# Tuning a nanobody against a bacterial UPF0235 protein

The target was A2359_04885, a bacterial protein of the UPF0235 family. Its binding site combined strands and loops, with basic side chains beside a hydrophobic patch. The binder was a nanobody, numbered here sequentially rather than by an antibody scheme.

Target sequence: MRIYVRVTPRAGKNEVLKISEGEYKVKVTAPPERGRANEKVIELLACHFEVPKSLVKIIAGKTARVKIIDVG

Starting nanobody: QVQLVESGGGLVQAGGSLRLSCAASGNDFNELFVGWYRQTPGSQRELVATIISGNGNFAGNTNYVDSVKGRFTISGDNAKNTVYLQMSSLKPEDTAVYYCNLDAYDEEGQEDYEYWGQGTQVTVSS

Predicted complex (target, then binder):
């Protein structure tokens, strides 16, 4: 499954919010540096979709703002 | 820098209605993720409703938590840079401080950045 994700680092709370079919907002408390935000994004999406983290892959997005992520 | 100002809170009887407003200033609003959250003392802020502008309009997708579906409506007025939460059939359990939340693009960091309003109190008496 391929989804499009908008990530907000340094947020007040970790959460996964559905925008529409295949589009999500992921808020993470982690900073963006050193891949820390991305690590938390993978963890939250794995929990949200009930899959192992190894099945959540960030596939370099087409824009800086929106990431493309494969789940499963 | 984005600034958010909420208004429209107050005291209302159960079954009543209120309209909350969140006026945003300071940035380009063509692609915004906007939400209303609420918080009671001793609890974390919880999501109520979200709206996203598609290609520069707030007429995009909306989402609601189950407890408010059919009673609350989130909407936007792009000309006024304002998002609304129309609350109807209010219940005492809706009593909370309501916060407007907006994610705006930070060009310097090339990431979205989260902004919060100051909050507006909604009190629903039985």
């Amino acid at each position: 499954m391929r989804i499009y994700v908008r990530v907000t680092p340094r947020a007040g709370k970790n959460e996964v919010l559905k925008i529409s079919e295949g589009e999500y907002k992921v808020k993470v408390t982690a900073p963006p540096e050193r891949g820390r935000a991305n690590e938390k994004v993978i963890e939250l999406l794995a929990c949200h979709f009930e899959v192992p983290k190894s099945l959540v892959k960030i596939i370099a997005g087409k824009t800086a703002r929106v990431k493309i992520i494969d789940v499963g | 820098q984005v600034q958010l100002v909420e208004s429209g809170g107050g005291l209302v009887q159960a079954g009543g209605s209120l309209r909350l407003s969140c006026a945003a200033s300071g940035n380009d609003f063509n692609e915004l993720f906007v939400g209303w959250y609420r918080q009671t003392p001793g609890s974390q802020r919880e999501l109520v409703a979200t709206i996203i502008s598609g290609n520069g309009n707030f007429a995009g997708n909306t989402n609601y938590v189950d407890s408010v579906k059919g009673r609350f409506t989130i909407s936007g007025d792009n000309a006024k840079n304002t998002v609304y939460l129309q609350m109807s059939s209010l219940k005492p359990e809706d009593t909370a401080v309501y916060y407007c939340n907006l994610d705006a693009y930070d060009e310097e960091g090339q990431e979205d950045y989260e902004y919060w309003g100051q909050g507006t109190q909604v009190t629903v008496s039985s």

The nanobody's CDR3 lay along the target's Thr8, Lys25, Lys27 and Arg65, while CDR1 and CDR2 met the patch around Ile19. All structures and binding outcomes were computed from modelled interfaces, not measured. Each variant was built on and compared with the reference, the best design up to that point.

## Variant 1: p.Ile52Pro + p.Asp103Asn + p.Asp112Lys

In CDR2, Ile52 rested on the target's Ile19. In CDR3, Asp103 formed salt bridges with the target's Lys25 and Lys27, and Asp112 with its Lys25 and Arg65.

The predicted effect was weaker binding, and no reliable placement emerged. Removing acids from a basic surface probably hurt, though proline could also have distorted CDR2.

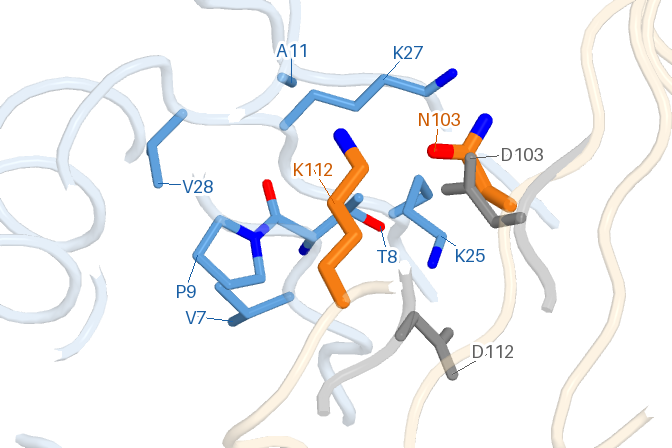
Binder p.Asp112Lys and p.Asp103Asn overlaid on the reference pose near target Thr8, Lys25 and Lys27, with old side chains gray, new ones orange and target residues blue. Here and below, any dashes link polar atoms that lie close in one sampled model; the text counts only contacts that most of the models share.

## Variant 2: p.Glu31Gln + p.Tyr105Thr

Glu31 in CDR1 made a backbone hydrogen bond to the target's Arg65, against which Tyr105 of CDR3 also leaned.

The pair reduced predicted affinity and left the binding geometry uncertain. Threonine may have been too small to cover the arginine, but neither change was isolated.

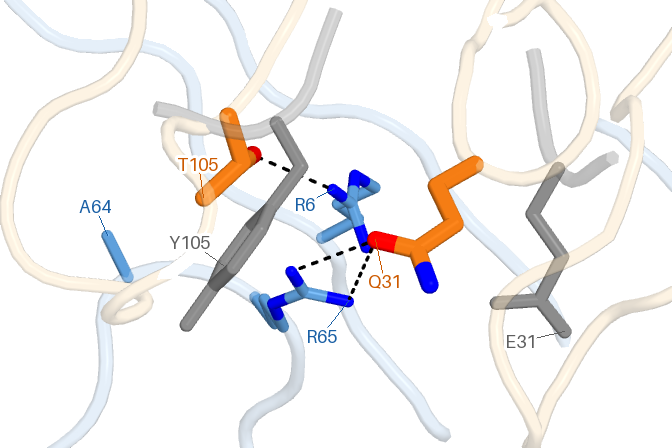
Binder p.Glu31Gln and p.Tyr105Thr near target Arg6, Ala64 and Arg65.

## Variant 3: p.Phe33Glu + p.Glu114Asp

CDR1's Phe33 sat on the target's Leu17, Ile19 and Lys25. CDR3's Glu114 touched the target's Ala11, hydrogen-bonded to its Gly12 backbone and formed a salt bridge with its Lys27.

This variant was modelled as the weaker binder, with no dependable orientation. Burying a charge against hydrophobic residues could have been costly, as could shortening the acid at 114.

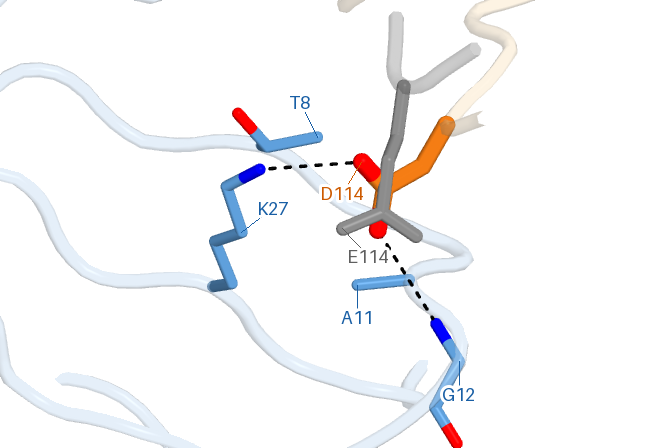
Binder p.Glu114Asp beside target Ala11, Gly12 and Lys27.

## Variant 4: p.Tyr105His + p.Asp112Ser + p.Glu114Arg

Within CDR3, Tyr105 and Asp112 both engaged the target's Arg65, while Glu114 paired with its Lys27.

The variant was expected to bind less tightly than the reference, and its contacts were unresolved. Losing one acid and reversing another's charge plausibly made the loop a poorer match for the basic site.

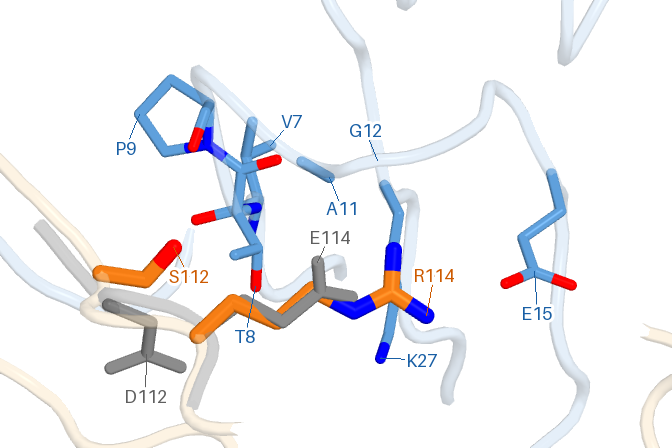
Binder p.Asp112Ser and p.Glu114Arg overlaid near target Thr8, Gly12 and Lys27.

## Variant 5: p.Glu114Asp

This substitution kept the negative charge but shortened the side chain that reached the target's Gly12 backbone and Lys27.

The computed result was weaker binding, without a settled arrangement. Charge alone apparently did not suffice: glutamate's extra methylene may have let it reach both partners.

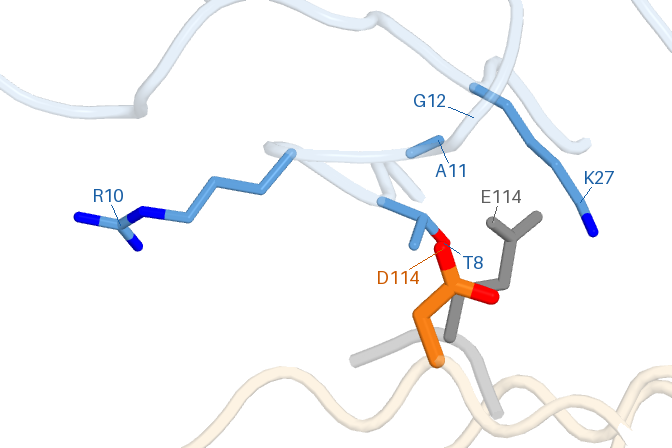
Binder p.Glu114Asp overlaid near target Ala11, Gly12 and Lys27.

## Variant 6: p.Glu31Ile + p.Gly54Ser

Glu31 had its backbone hydrogen bond to the target's Arg65, whereas Gly54 in CDR2 had no lasting contact.

Together, the substitutions compromised predicted affinity, and the nanobody could not be placed reliably. The contacts offered no clear explanation, though either change might have altered a loop's shape.

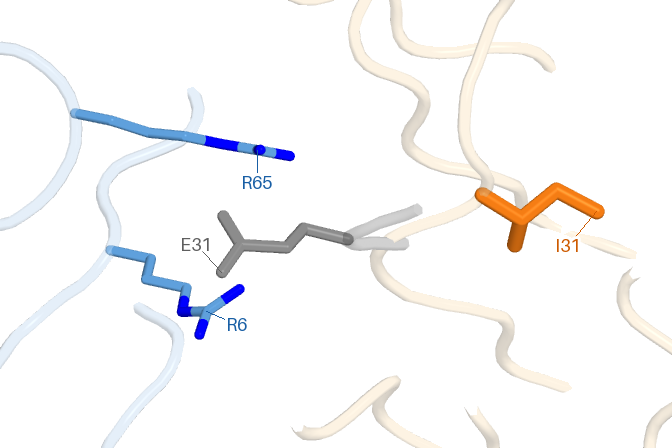
Binder p.Glu31Ile overlaid near target Arg6 and Arg65.

## Variant 7: p.Glu114Asn

Here a shorter, neutral amide replaced the CDR3 glutamate that linked the target's Gly12 and Lys27.

Of the two designs, the variant was the weaker predicted binder, and its position remained unclear. Asparagine could still form hydrogen bonds, but it shared aspartate's short reach and could not make a salt bridge.

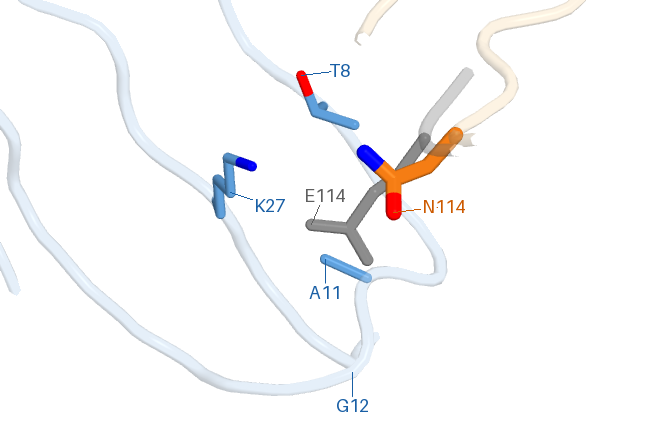
Binder p.Glu114Asn overlaid near target Ala11, Gly12 and Lys27.

## Variant 8: p.Leu32Asp + p.Asp112Tyr

Leu32 in CDR1 made no consistent contact. Asp112 lay against the target's Thr8 and formed salt bridges with its Lys25 and Arg65.

The variant was predicted to bind more tightly and became the reference. Tyr112 spread across the target's Arg6, Val7, Thr8 and Arg65, and hydrogen-bonded to Arg6. Asp32 only grazed Arg65. The binder's backbone hydrogen bond to that arginine shifted from Glu31 to Asn30, and Tyr105 gained contact with the target's Ala64.

The broad ring may have outweighed the lost salt bridges, although Asp32 also put a new negative charge near the arginines, and their contributions were not separated.

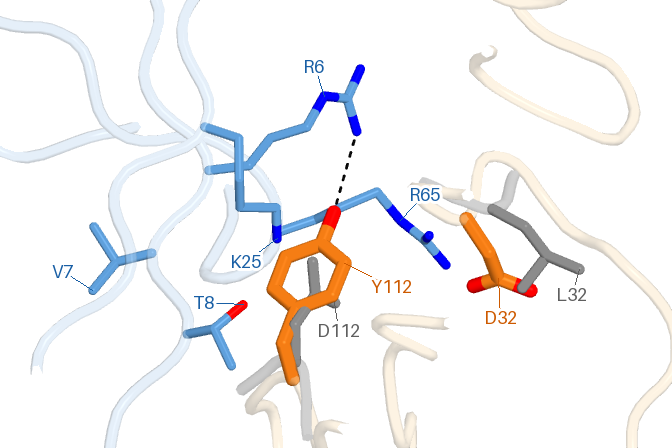
Binder p.Asp112Tyr and p.Leu32Asp around target Arg6, Val7, Thr8 and Arg65.

## Variant 9: p.Gly54Ala

This substitution added a methyl group to CDR2's Gly54, which had no steady partner on the target.

Its predicted effect was much weaker binding, with no convincing complex. Direct contacts did not account for this. Glycine permits backbone angles that other residues disfavor, so the loop may have needed it, which would also fit the earlier serine variant.

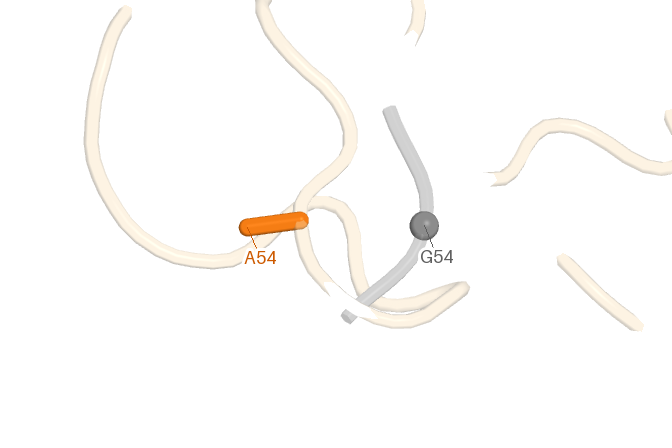
Binder p.Gly54Ala overlaid on the reference pose, with no target residue close enough to draw.

## Variant 10: p.Glu31Met

In the current reference, CDR1's Glu31 formed a salt bridge with the target's Arg6.

The substitution boosted computed affinity and was carried forward. Met31 made no persistent contact, but neighboring Asp32 took over the bridge to Arg6, while Asn30 lost its hydrogen bond to the target's Arg65. The gain may have been indirect, with one acid settling better once its neighbor was gone. The earlier glutamine and isoleucine variants had lacked Asp32 and carried other changes.

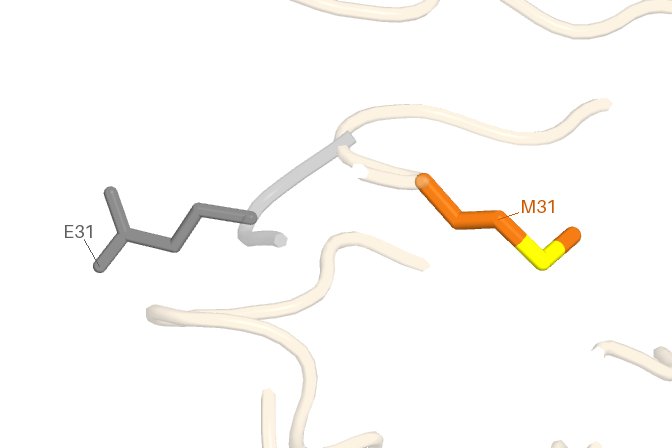
Binder p.Glu31Met, with the old binder laid onto the new pose and no target residue close enough to draw.

## Variant 11: p.Asp32Lys + p.Glu111Val + p.Tyr112Leu

Asp32 now bridged the target's Arg6 and Arg65, both also covered by Tyr112. Glu111 in CDR3 touched the target's Pro9 and paired with its Arg10.

This variant came out as a far weaker binder in the modelling, without a trustworthy orientation. Lysine facing arginines probably introduced repulsion, but the loss of the other acid and the ring could have contributed too.

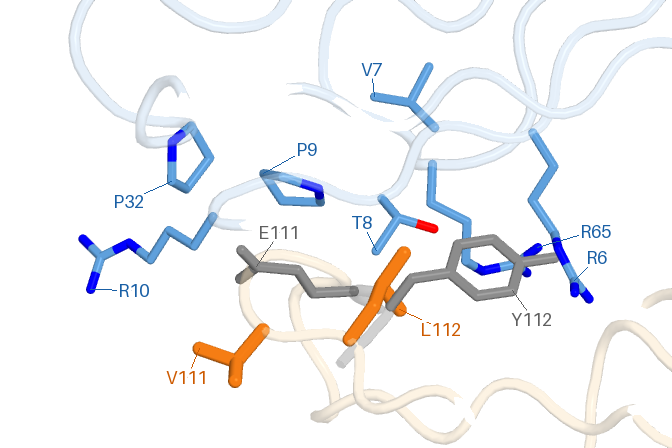
Binder p.Tyr112Leu and p.Glu111Val near target Arg6, Pro9, Arg10 and Arg65.

## Variant 12: p.Gln110Leu + p.Glu114Thr

CDR3's Gln110 only brushed the target's Ala64, while Glu114 still held its Gly12 backbone and Lys27.

The variant was expected to bind far less tightly, and no clear interface emerged. Short, uncharged threonine was the likelier cause given the other results at 114, although Leu110 was never tested alone.

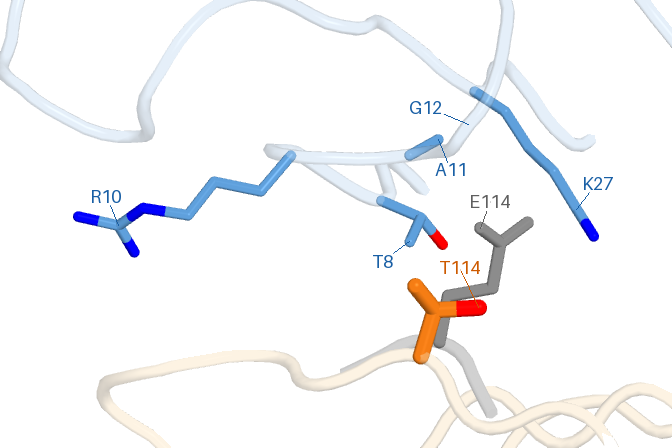
Binder p.Glu114Thr beside target Ala11, Gly12 and Lys27.

## Variant 13: p.Asp103Tyr

Asp103 hydrogen-bonded to the target's Thr8 and formed salt bridges with its Lys25 and Lys27. This substitution put an aromatic ring in that spot.

The predicted consequence was a large drop in binding, with the placement left in doubt. Tyrosine removed the charge balancing the lysines and may also have crowded them.

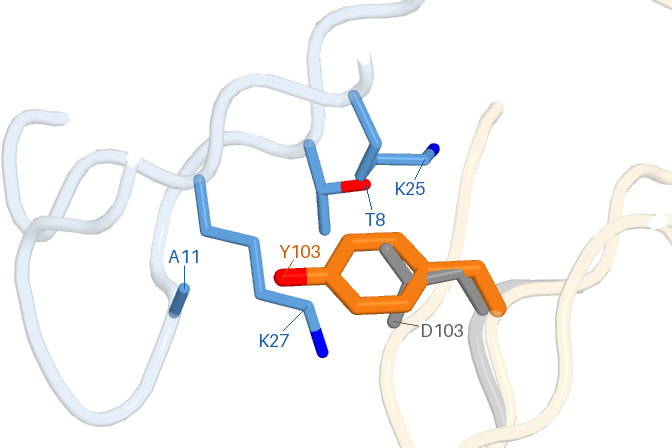
Binder p.Asp103Tyr overlaid near target Thr8, Lys25 and Lys27.

## Variant 14: p.Asp103Thr

The same aspartate, nestled among the target's Thr8, Lys25 and Lys27, became a small residue with a hydroxyl group.

This sharply lowered predicted affinity and yielded no reliable geometry. With small and large neutral replacements both faring badly, the missing negative charge was a better explanation than bulk.

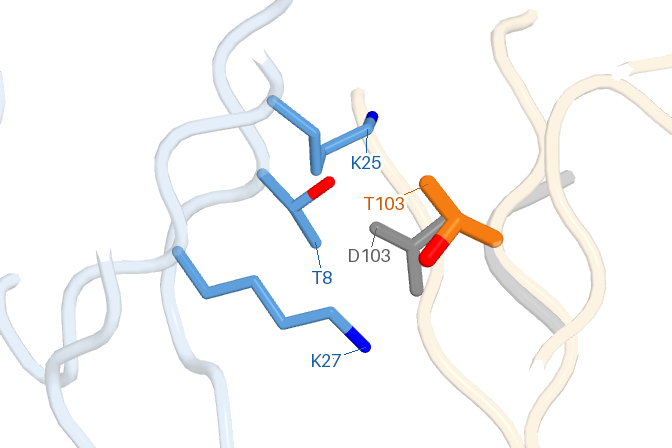
Binder p.Asp103Thr overlaid near target Thr8, Lys25 and Lys27.

## Variant 15: p.Glu111Val + p.Tyr112Glu

Glu111 engaged the target's Pro9 and Arg10, while Tyr112 covered its Arg6, Val7, Thr8 and Arg65.

Against the reference, this was by far the weaker predicted binder. Val111 scarcely reached Pro9 and could not bridge to Arg10. Glu112 kept Thr8 and formed a salt bridge with Arg65, but lost Arg6 and Val7. The binder's Asp32 gained a bridge to the target's Lys25. The new charge pairs apparently could not offset the contacts lost at both positions.

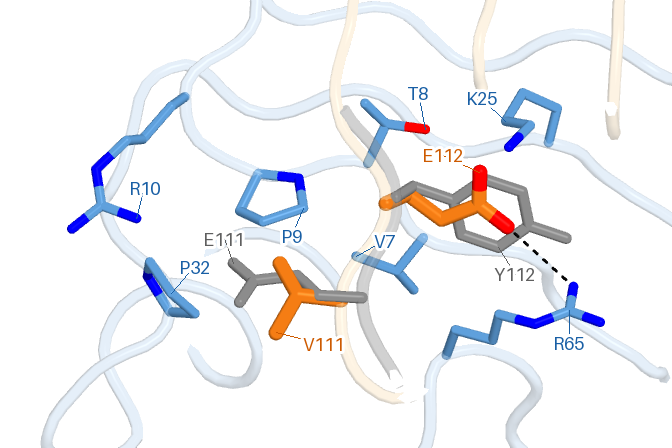
Binder p.Tyr112Glu and p.Glu111Val near target Thr8, Pro9, Arg10 and Arg65.

## Variant 16: p.Asp32Arg + p.Asp103His + p.Tyr112Leu

Asp32 and Tyr112 shared the target's Arg6 and Arg65, and Asp103 paired with its Lys25 and Lys27.

The variant was computed to bind much less tightly, and its contacts could not be assigned. Reversing the charge at 32 and removing it at 103 probably disrupted pairing with both the arginines and the lysines, though no single substitution could be blamed.

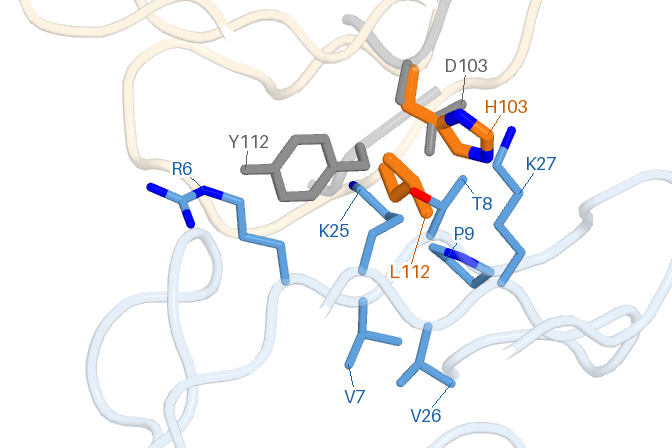
Binder p.Tyr112Leu and p.Asp103His overlaid near target Arg6, Thr8, Lys25 and Lys27.

## Variant 17: p.Tyr112Leu

This time leucine alone replaced the tyrosine that spanned the target's Arg6, Val7, Thr8 and Arg65.

The expected effect was weaker binding. Leu112 retained Thr8 and Arg65 but lost Val7 and Arg6, including the hydrogen bond. The binder's Glu111 gained contact with the target's Pro32, while Asp103 stopped resting against its Lys25. Like the acids at 112, leucine missed Arg6 and Val7, suggesting that tyrosine's reach mattered more than hydrophobicity alone.

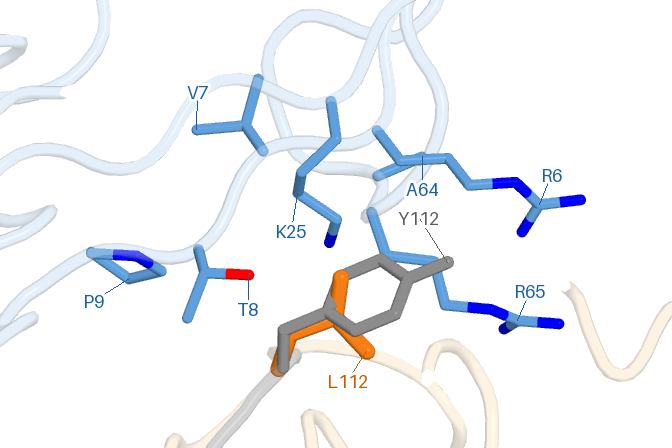
Binder p.Tyr112Leu beside target Arg6, Val7, Thr8 and Arg65.

## Variant 18: p.Ile52Leu + p.Asp106Glu + p.Gly109Arg

Ile52 by now touched the target's Arg6 as well as Ile19. Asp106 and Gly109 in CDR3 had no regular partners.

The combination raised predicted affinity and became the reference. Leu52 kept the same neighbors, Glu106 and Arg109 made no lasting contacts, and Glu111 lost its salt bridge to the target's Arg10. The contacts did not explain the gain. A snugger leucine or a reshaped CDR3 was possible, but neither was isolated.

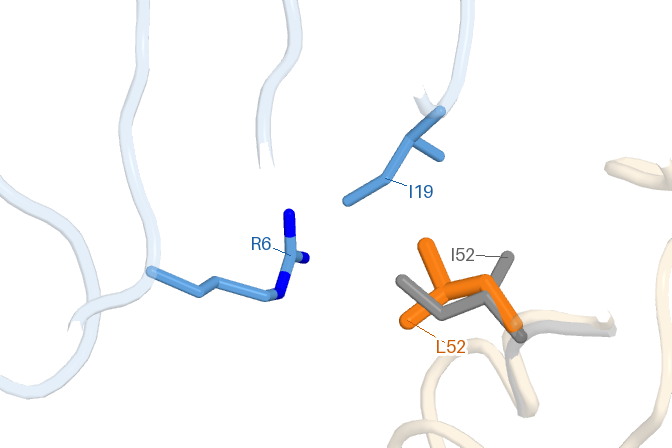
Binder p.Ile52Leu against target Arg6 and Ile19.

## What this target wants from a binder

The best design was variant 18, carrying p.Glu31Met + p.Leu32Asp + p.Ile52Leu + p.Asp106Glu + p.Gly109Arg + p.Asp112Tyr. It was predicted to bind far better than the starting nanobody, with moderate confidence in the modelled interface.

Final nanobody: QVQLVESGGGLVQAGGSLRLSCAASGNDFNMDFVGWYRQTPGSQRELVATILSGNGNFAGNTNYVDSVKGRFTISGDNAKNTVYLQMSSLKPEDTAVYYCNLDAYEEERQEYYEYWGQGTQVTVSS

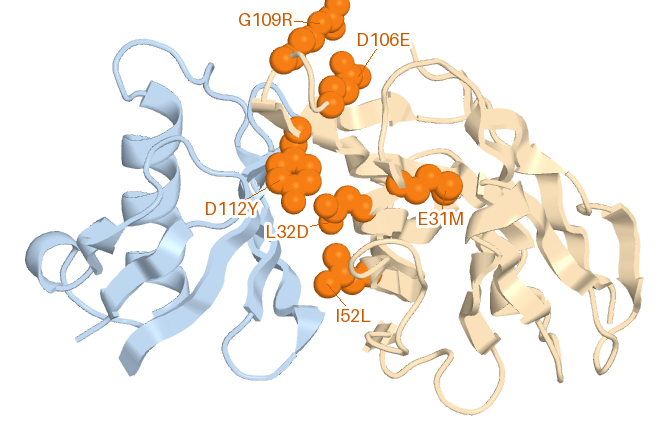
The final complex, with the target pale blue, the binder pale orange and side chains that differ from the start as orange spheres.

The predictions favored well-placed acids on the binder: Asp103 between the target's Lys25 and Lys27, and the longer Glu114 reaching its Lys27 and Gly12 backbone. Asp32 paired with the target's Arg6 and Arg65, and Glu107 also bridged to Arg65. At 112, they favored a broad tyrosine ring across the target's Arg6, Val7, Thr8 and Arg65.

Hydrophobic Phe33 and Leu52 covered the area around the target's Ile19, and Tyr105 lay against its Arg65. Framework Tyr37 hydrogen-bonded to the target's Glu15, and Asn63 to its Lys18 and Ile19 backbone, while CDR3's Asn101 bonded to its Lys27. Those polar residues were never varied.

The predictions argued against neutralizing Asp103, shortening Glu114, swapping Tyr112 for leucine or adding a side chain at Gly54. With less certainty, because the changes came in combinations, they also disfavored an acid at 33 and positive charges at 32, 112 or 114, directly facing the target's arginines and lysines.